Reading the interface of a minibinder against cytidine deaminase

The starting design is a helical minibinder of 75 residues, modelled with its second and third helices lying against a cytidine deaminase from Bacteroidales. Everything said here about structures and binding comes from computer predictions, with nothing measured.

Target sequence: MKELKIITTLKTYTYQELDSIDMQLIEAARQAMLNAYAPYSRFSVGCAALLTNNLIIQASNQENIAFPSGSCAEANTVNFAKAQYPDEAITALAIIAASGNNIVEFISPCGNCRQILAEVEHRQKHPFRILLAGKHEVCILNSASDLLPFGFNANIGSLRP

Starting design: SMEELLEEAEDDPELARQLYEMLEARIKRLMAQLRRKRKELKNGNKGAKKEIKRLEKQLARTMMDDMMVMEMMMN

Here is the predicted structure of the unmutated complex.
């Protein structure tokens, strides 16, 4: 028997440790969160993506009484960014959430959103930082693969040379 | 002081709302100042570097205070 290890290291920062670019991205995510439509869960999420052309794209979760018809903030943000600016890469993504009005201190994307982010990172061939913003601290990950170790991507079952 | 106002706002929803609006406006102003100062640094104004650091500290504090006040407004 052999054991293989996958190690994910999480680094947390205070807001005073962030540069202004990261703070701007978090603020864009917070503004987007205020526009969430979440009457069923009361869980509002905002997301903002920084593109290589320095544009910031932001969106929020939009729930539906038929839950499968809802869309998450991460998907709305990255799918619009890729549809509108297909030649730009996402370099950073900020996510912030509130339960009611209470900012979630340690936000964790759902598994569906983790797969969406992993695919975008894979297809653009450029990693992006993920800022999981809380009220006091921000957790920064260097890649979507840190959220989804041993992930499912297009190389699985791809054509052989 | 901001600390005193935050303490007062815990028991005063109208003060909390007023503080929230003030903090929201301050965030926008600090971000605009940062954009201008980053352009000045890019154009060779070395003095802009020190001011950018000062503005970044103010922005971080303001964002944290703003999130605290947002929670207070709920009553």
């Amino acid at each position: 028997m052999k054991e293989l290890k996958i190690i994910t290291t999480l680094k947390t920062y205070t807001y005073q440790e962030l540069d202004s670019i990261d703070m701007q991205l978090i603020e864009a995510a917070r503004q987007a969160m205020l526009n969430a439509y979440a009457p069923y869960s009361r869980f509002s999420v905002g997301c903002a993506a920084l593109l290589t052309n320095n544009l910031i794209i932001q969106a929020s979760n939009q729930e539906n009484i038929a839950f499968p018809s809802g869309s998450c903030a991460e998907a709305n943000t990255v799918n619009f960014a890729k549809a509108q600016y297909p030649d730009e890469a996402i370099t950073a993504l900020a996510i912030i959430a509130a339960s009611g009005n209470n900012i979630v201190e340690f936000i964790s994307p759902c598994g569906n959103c983790r797969q969406i982010l992993a695919e975008v990172e894979h297809r653009q061939k450029h990693p992006f930082r993920i800022l999981l913003a809380g009220k006091h601290e921000v957790c920064i990950l260097n890649s979507a693969s840190d959220l989804l170790p041993f992930g499912f991507n297009a190389n699985i079952g791809s054509l052989r040379p | 002081s901001m600390e005193e106002l935050l303490e007062e706002a815990e028991d005063d929803p109208e003060l909390a709302r007023q503080l929230y609006e003030m903090l929201e406006a301050r965030i926008k102003r600090l971000m605009a100042q940062l954009r201008r100062k980053r352009k000045e640094l890019k154009n060779g104004n070395k003095g802009a570097k020190k001011e950018i650091k000062r503005l970044e500290k103010q922005l971080a504090r303001t964002m944290m205070d703003d999130m605290m006040v947002m929670e207070m407004m709920m009553n």

The binder's second helix follows a helical face of the target, with I27, M31 and L34 packing along the stretch from target S20 to E27, and binder E24 forming a salt bridge with target R30. The third helix lays binder L59, A60, M63, M64 and M67 across a patch that includes target Y15, M23 and I26. Near its end, binder M70, E71 and M74 reach the target loop from N101 to I103. Each round changes the binder and is compared with the best design so far.

Round 1 makes the substitution D66T, and the modelled interface improves. The binder's aspartate forms a salt bridge with target R30, whereas threonine only grazes it. The contacts do not explain the gain, though R30 has another acidic partner in binder E24 and may not need this one. D66T is carried forward.

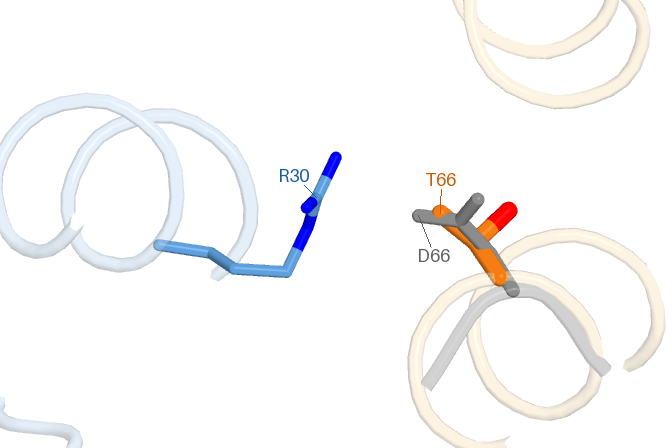
D66T beside target R30, with the old side chain in gray, the new one in orange and target residues in blue. Only one of the repeated predictions is pictured each time, with dashes for its possible hydrogen bonds; the text counts only contacts that most of the models share.

Round 2 tries R38Y, which leaves the prediction essentially level. Tyrosine keeps the arginine's hydrogen bond to target S20 but gives up its packing against target I21. That packing, and the positive charge, appear dispensable. The design keeps R38.

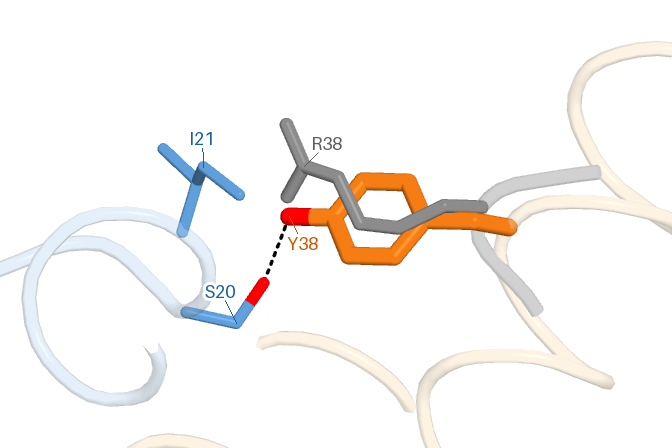
R38Y with target S20 and I21.

In round 3, L59F+A60V+M73T comes out behind in the prediction and is dropped. The larger F59 adds target E27 to its contact with M23, and V60 adds target M23 to Y15 and Q16. However, T73 loses a backbone hydrogen bond to target N101, and binder Y20, M31 and L34 lose contacts with target R30, Q24 and S20, respectively. Extra bulk on the third helix may lever the second away, but no single substitution can be blamed.

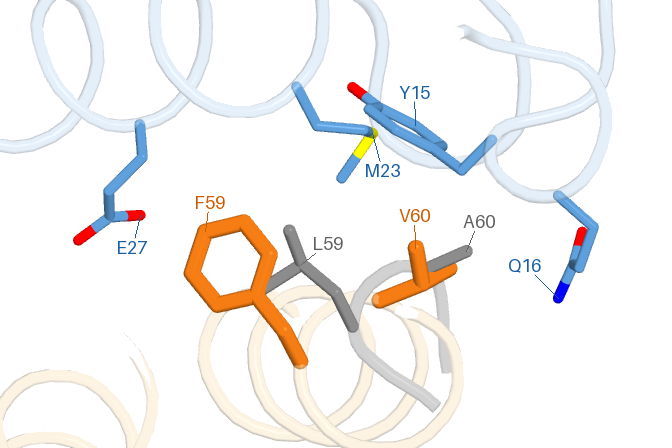
A60V and L59F with target Y15, Q16, M23 and E27.

Round 4 brings M64L, with no appreciable change in predicted binding. Leucine packs against target Y15 as methionine does, although binder M63 slips off target E27. Either greasy side chain seems able to cover the ring, and M64 stays.

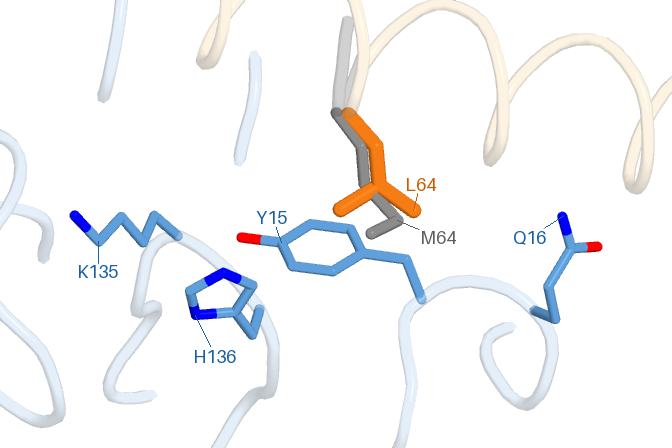
M64L with target Y15, Q16, K135 and H136.

With T66Y in round 5, the modelled interface deteriorates sharply. Threonine sits just within reach of target R30, but with tyrosine the model cannot place the binder reliably, so there are no new contacts to read. A large ring plausibly crowds the arginine. T66 is retained.

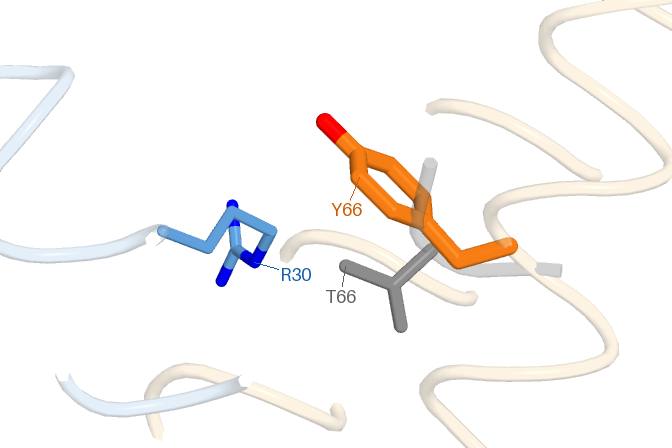
T66Y beside target R30.

Round 6 tests Y20F, which is computed to be roughly neutral. The binder's tyrosine both hydrogen-bonds to target R30 and packs against it, while phenylalanine, lacking the hydroxyl, hardly reaches it. These interactions seem to add little, perhaps because water competes well for an exposed arginine. The substitution is not adopted.

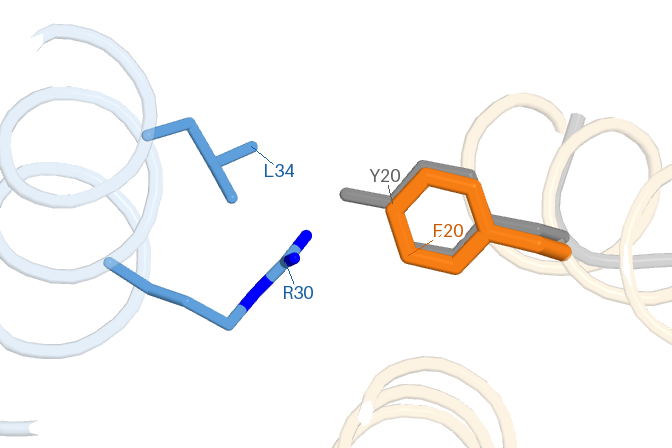
Y20F with target R30 and L34.

R35A, in round 7, is expected neither to help nor to hurt. The arginine merely brushes target Q24, and alanine has no lasting contact, as suits a position at the margin of the interface. R35 remains.

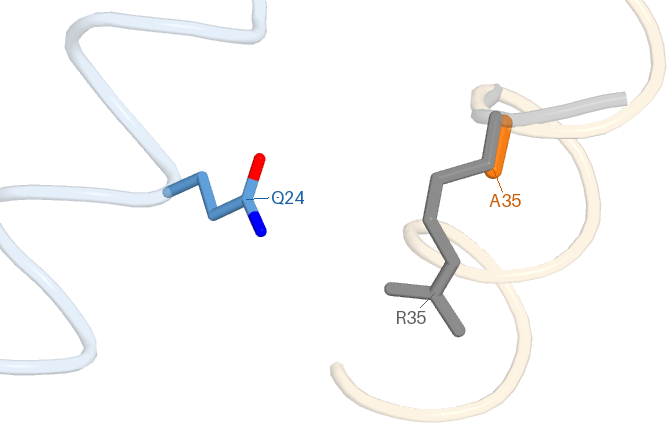
R35A near target Q24.

Round 8 combines Y20N+L59N+A60V, and the design is much less likely to bind, by the model. Beforehand, binder Y20 meets target R30, L59 covers target M23, and A60 lies against target Y15 and Q16. Afterwards no trustworthy arrangement emerges. A polar asparagine is a poor match for methionine, and A60V also features in round 3, but the causes cannot be separated. All are discarded.

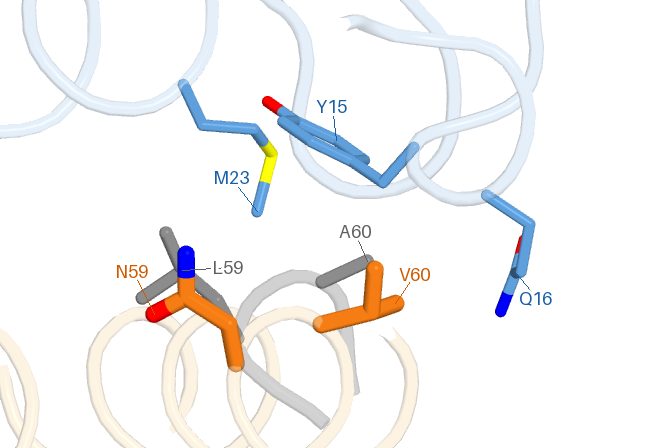
A60V and L59N with target Y15, Q16 and M23.

Round 9 introduces E56K+M64R+M74F, which is computed to be unfavorable. Lysine trades the glutamate's hydrogen bonds to target S20 for one to the backbone of target L18. R64 leaves target Y15 and just reaches target K135, a like charge, while F74 adds a backbone hydrogen bond to target N101. Binder L34 and R38 also lose packing on target S20 and I21. Uncovering Y15 and loosening this end of the site are both possible causes. The set is left behind.

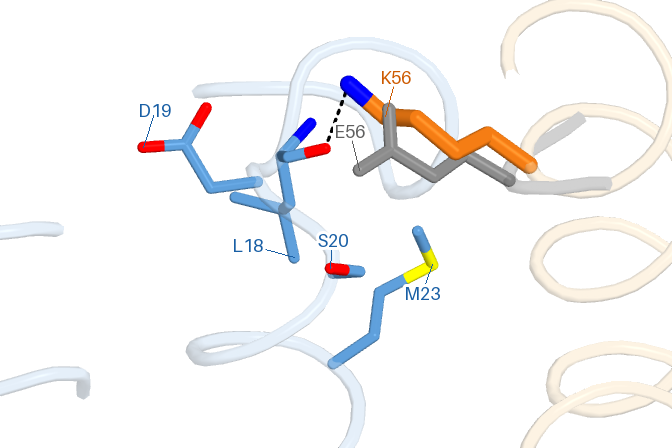
E56K with target L18, D19, S20 and M23.

In round 10, Y20Q+M63W+T66Q falls far behind in the prediction and is set aside. Binder M63 normally nestles among target Y15, M23, I26 and E27, with binder Y20 and T66 beside target R30. The variant has no dependable placement. Rigid tryptophan may not fit where flexible methionine does, and position 66 again grows longer, but neither effect is isolated.

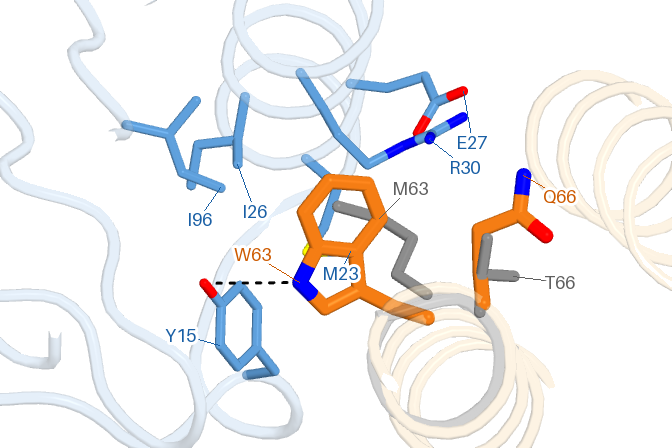
M63W and T66Q with target Y15, M23, I26, E27, R30 and I96.

Round 11 applies M31V+R61K+M70N, which is expected to hurt badly. The shorter V31 keeps target Q24 but loses E27, and K61 gives up a faint contact with target Q16. N70 swaps packing against target M33 and I103 for a hydrogen bond to target R30, and binder R38 comes off target I21. Losing nonpolar cover on both helices together may be the trouble. None of these is kept.

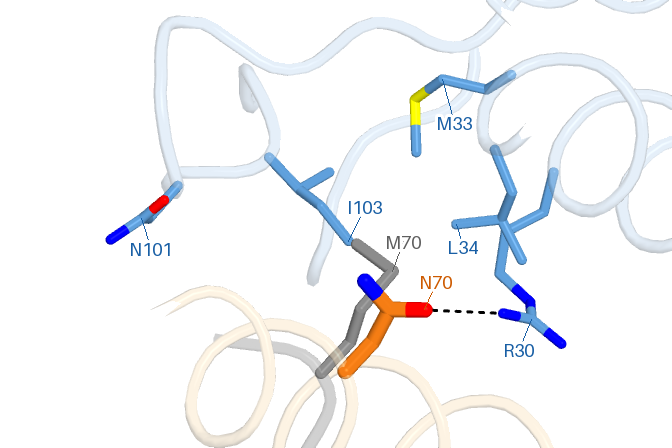
M70N with target R30, M33, L34, N101 and I103.

After E71V in round 12, the modelled interface deteriorates. Glutamate hydrogen-bonds to the backbone of target I103 and forms a salt bridge with target K135. Valine can do neither and simply packs against target N101, N102 and I103. Binder T66 settles onto target R30, but binder E24 loses its hydrogen bond to target Q31 and binder M70 leaves I103. The polar links seem worth more than valine's packing, and E71 stays.

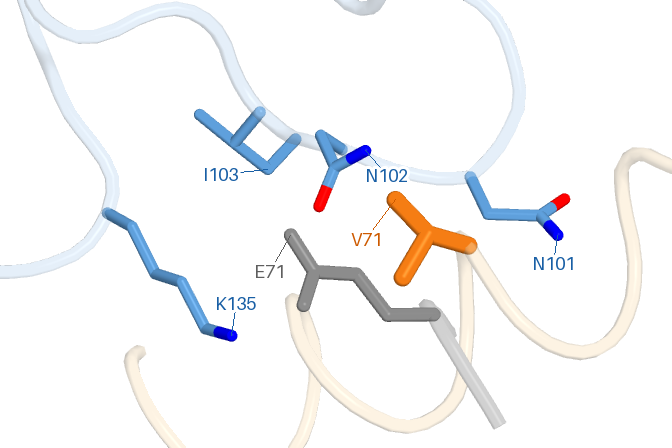
E71V with target N101, N102, I103 and K135.

Round 13 makes M31F+L34I+M68D, and the design comes out ahead in the prediction. F31 keeps the methionine's contacts with target Q24 and E27 and extends to target M23. I34 packs against target S20 as leucine does. Position 68, previously without a stable partner, now forms a salt bridge with target K135. The broad ring and the new charge pair are both reasonable explanations, though this round cannot divide the credit. All three substitutions join D66T in the best design so far.

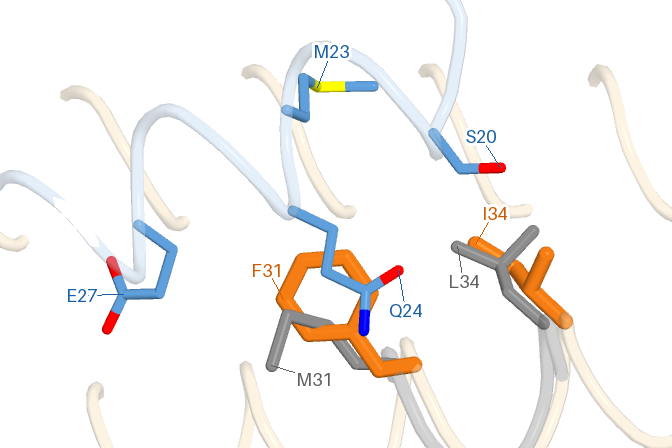
M31F and L34I with target S20, M23, Q24 and E27.

Round 14 tries M64L+M67Y+E71Y, and predicted binding holds about steady. L64 still covers target Y15. Y67 keeps the methionine's partners, adds target I96 and hydrogen-bonds to Y15. In contrast, Y71 retains only target N102, giving up the links to I103 and K135. Binder D68 also loses its salt bridge, while binder M63 and M70 lose target E27 and M33, respectively. Gains at 67 may offset these losses, but the set is not carried forward.

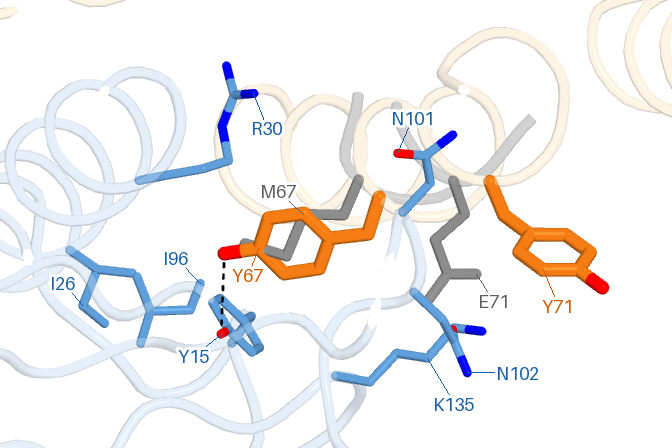
M67Y and E71Y with target Y15, I26, R30, I96, N101, N102 and K135.

In round 15, E56N+M63L+M70Q comes out about even in the prediction. N56 keeps only its packing against target M23, and L63 holds target Y15, M23 and E27 but misses I26. Q70 leaves target M33 and I103, stays against target L34 and hydrogen-bonds to target R30. A polar residue can thus be tolerated at 70, which cautions against blaming round 11 on polarity there alone. The best design so far is unchanged.

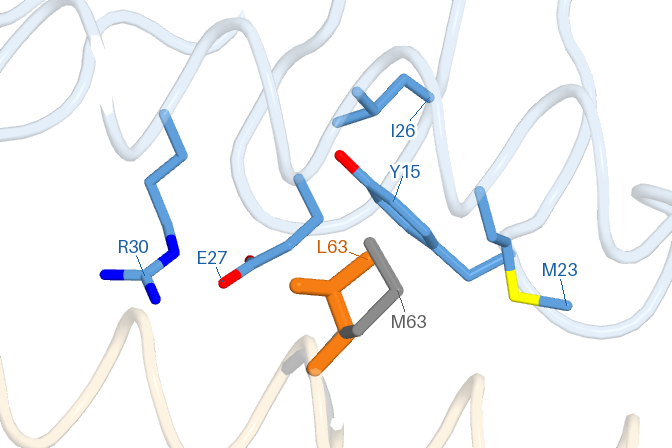
M63L with target Y15, M23, I26, E27 and R30.

Round 16 makes M74A, with little effect on the modelled interface. Alanine still packs against target N101, and binder M64 picks up a contact with target H136. A long side chain appears unnecessary at this end of the helix, though M74 is kept.

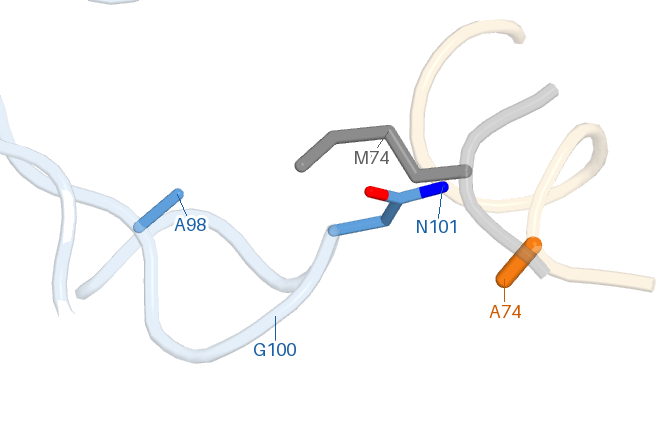
M74A with target A98, G100 and N101.

E7A, in round 17, leaves the design about as likely to bind, by the model. The position is on the binder's first helix, where neither glutamate nor alanine has a persistent contact with the target. E7 stays.

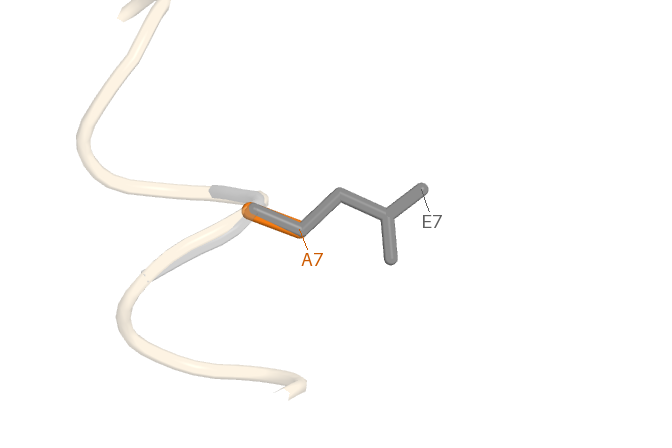
E7A, with no target residue close enough to be drawn.

Round 18 tests E56N alone, and it is computed to be about neutral. Asparagine keeps target M23 but loses the packing against target D19 and S20 and the hydrogen bonds to S20. Those contacts evidently count for little in the model, so their loss is unlikely to explain round 9 by itself. The design retains E56.

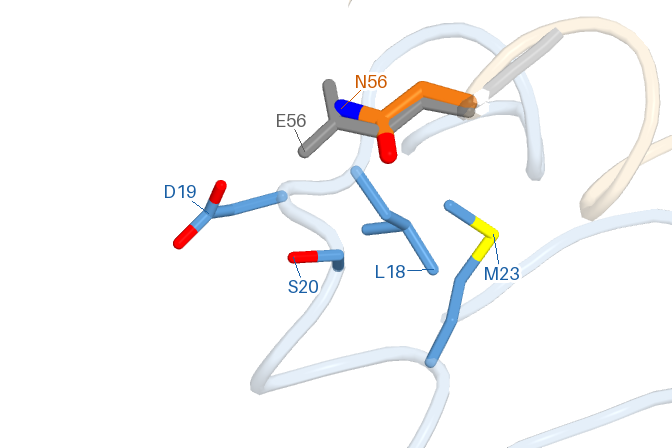
E56N with target L18, D19, S20 and M23.

Round 19 makes F31A, which is expected to hurt. The phenyl ring spans target M23, Q24 and E27, whereas alanine reaches only Q24. This single substitution suggests that covering this stretch of target helix matters, in keeping with the shortened side chain in round 11. It does not show that phenylalanine beats the original methionine. F31 is kept.

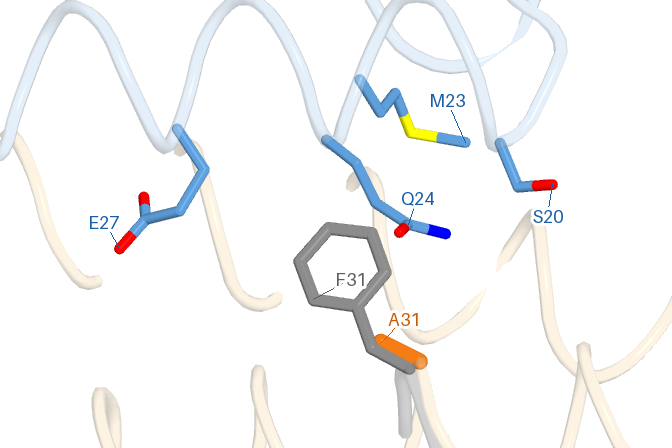
F31A with target S20, M23, Q24 and E27.

The best design overall is that of round 13, carrying M31F+L34I+D66T+M68D. It comes out far ahead of the start in the prediction, and the model is confident of its interface.

Final design: SMEELLEEAEDDPELARQLYEMLEARIKRLFAQIRRKRKELKNGNKGAKKEIKRLEKQLARTMMDTMDVMEMMMN

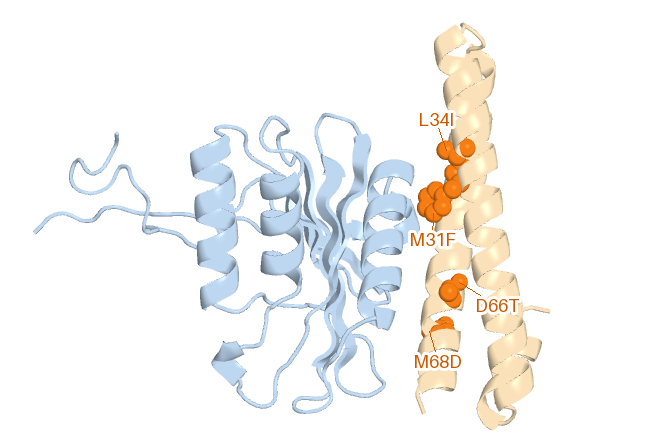
The whole final complex, with the target in pale blue, the binder in pale orange and the side chains that differ from the start as orange spheres.

For this target, the predictions favor a nonpolar core laid over Y15, M23 and the neighboring helix surface. On the binder, that means a large side chain such as phenylalanine at 31, leucine at 59, a small alanine at 60, and methionine or leucine at 63 and 64. The evidence for 59, 60 and 63 comes only from combined substitutions. Binder M67 bridges from this core to target I103 and K135, and tyrosine there is tolerated in combination.

At the target's loops, the predictions favor binder glutamate at 71, which reaches both the I103 backbone and K135, with aspartate at 68 as a plausible second partner for that lysine. Beside target R30, they favor a compact, neutral threonine at binder position 66. Binder positions 7, 20, 35, 38, 56 and 74 each accept the single substitution tried, so a visible hydrogen bond need not be an important one.

The model argues against a bulky ring at binder position 66, a very short side chain at 31 and valine at 71. Less certainly, it also disfavors tryptophan at 63, asparagine at 59, valine at 60 and added positive charge at 56 and 64.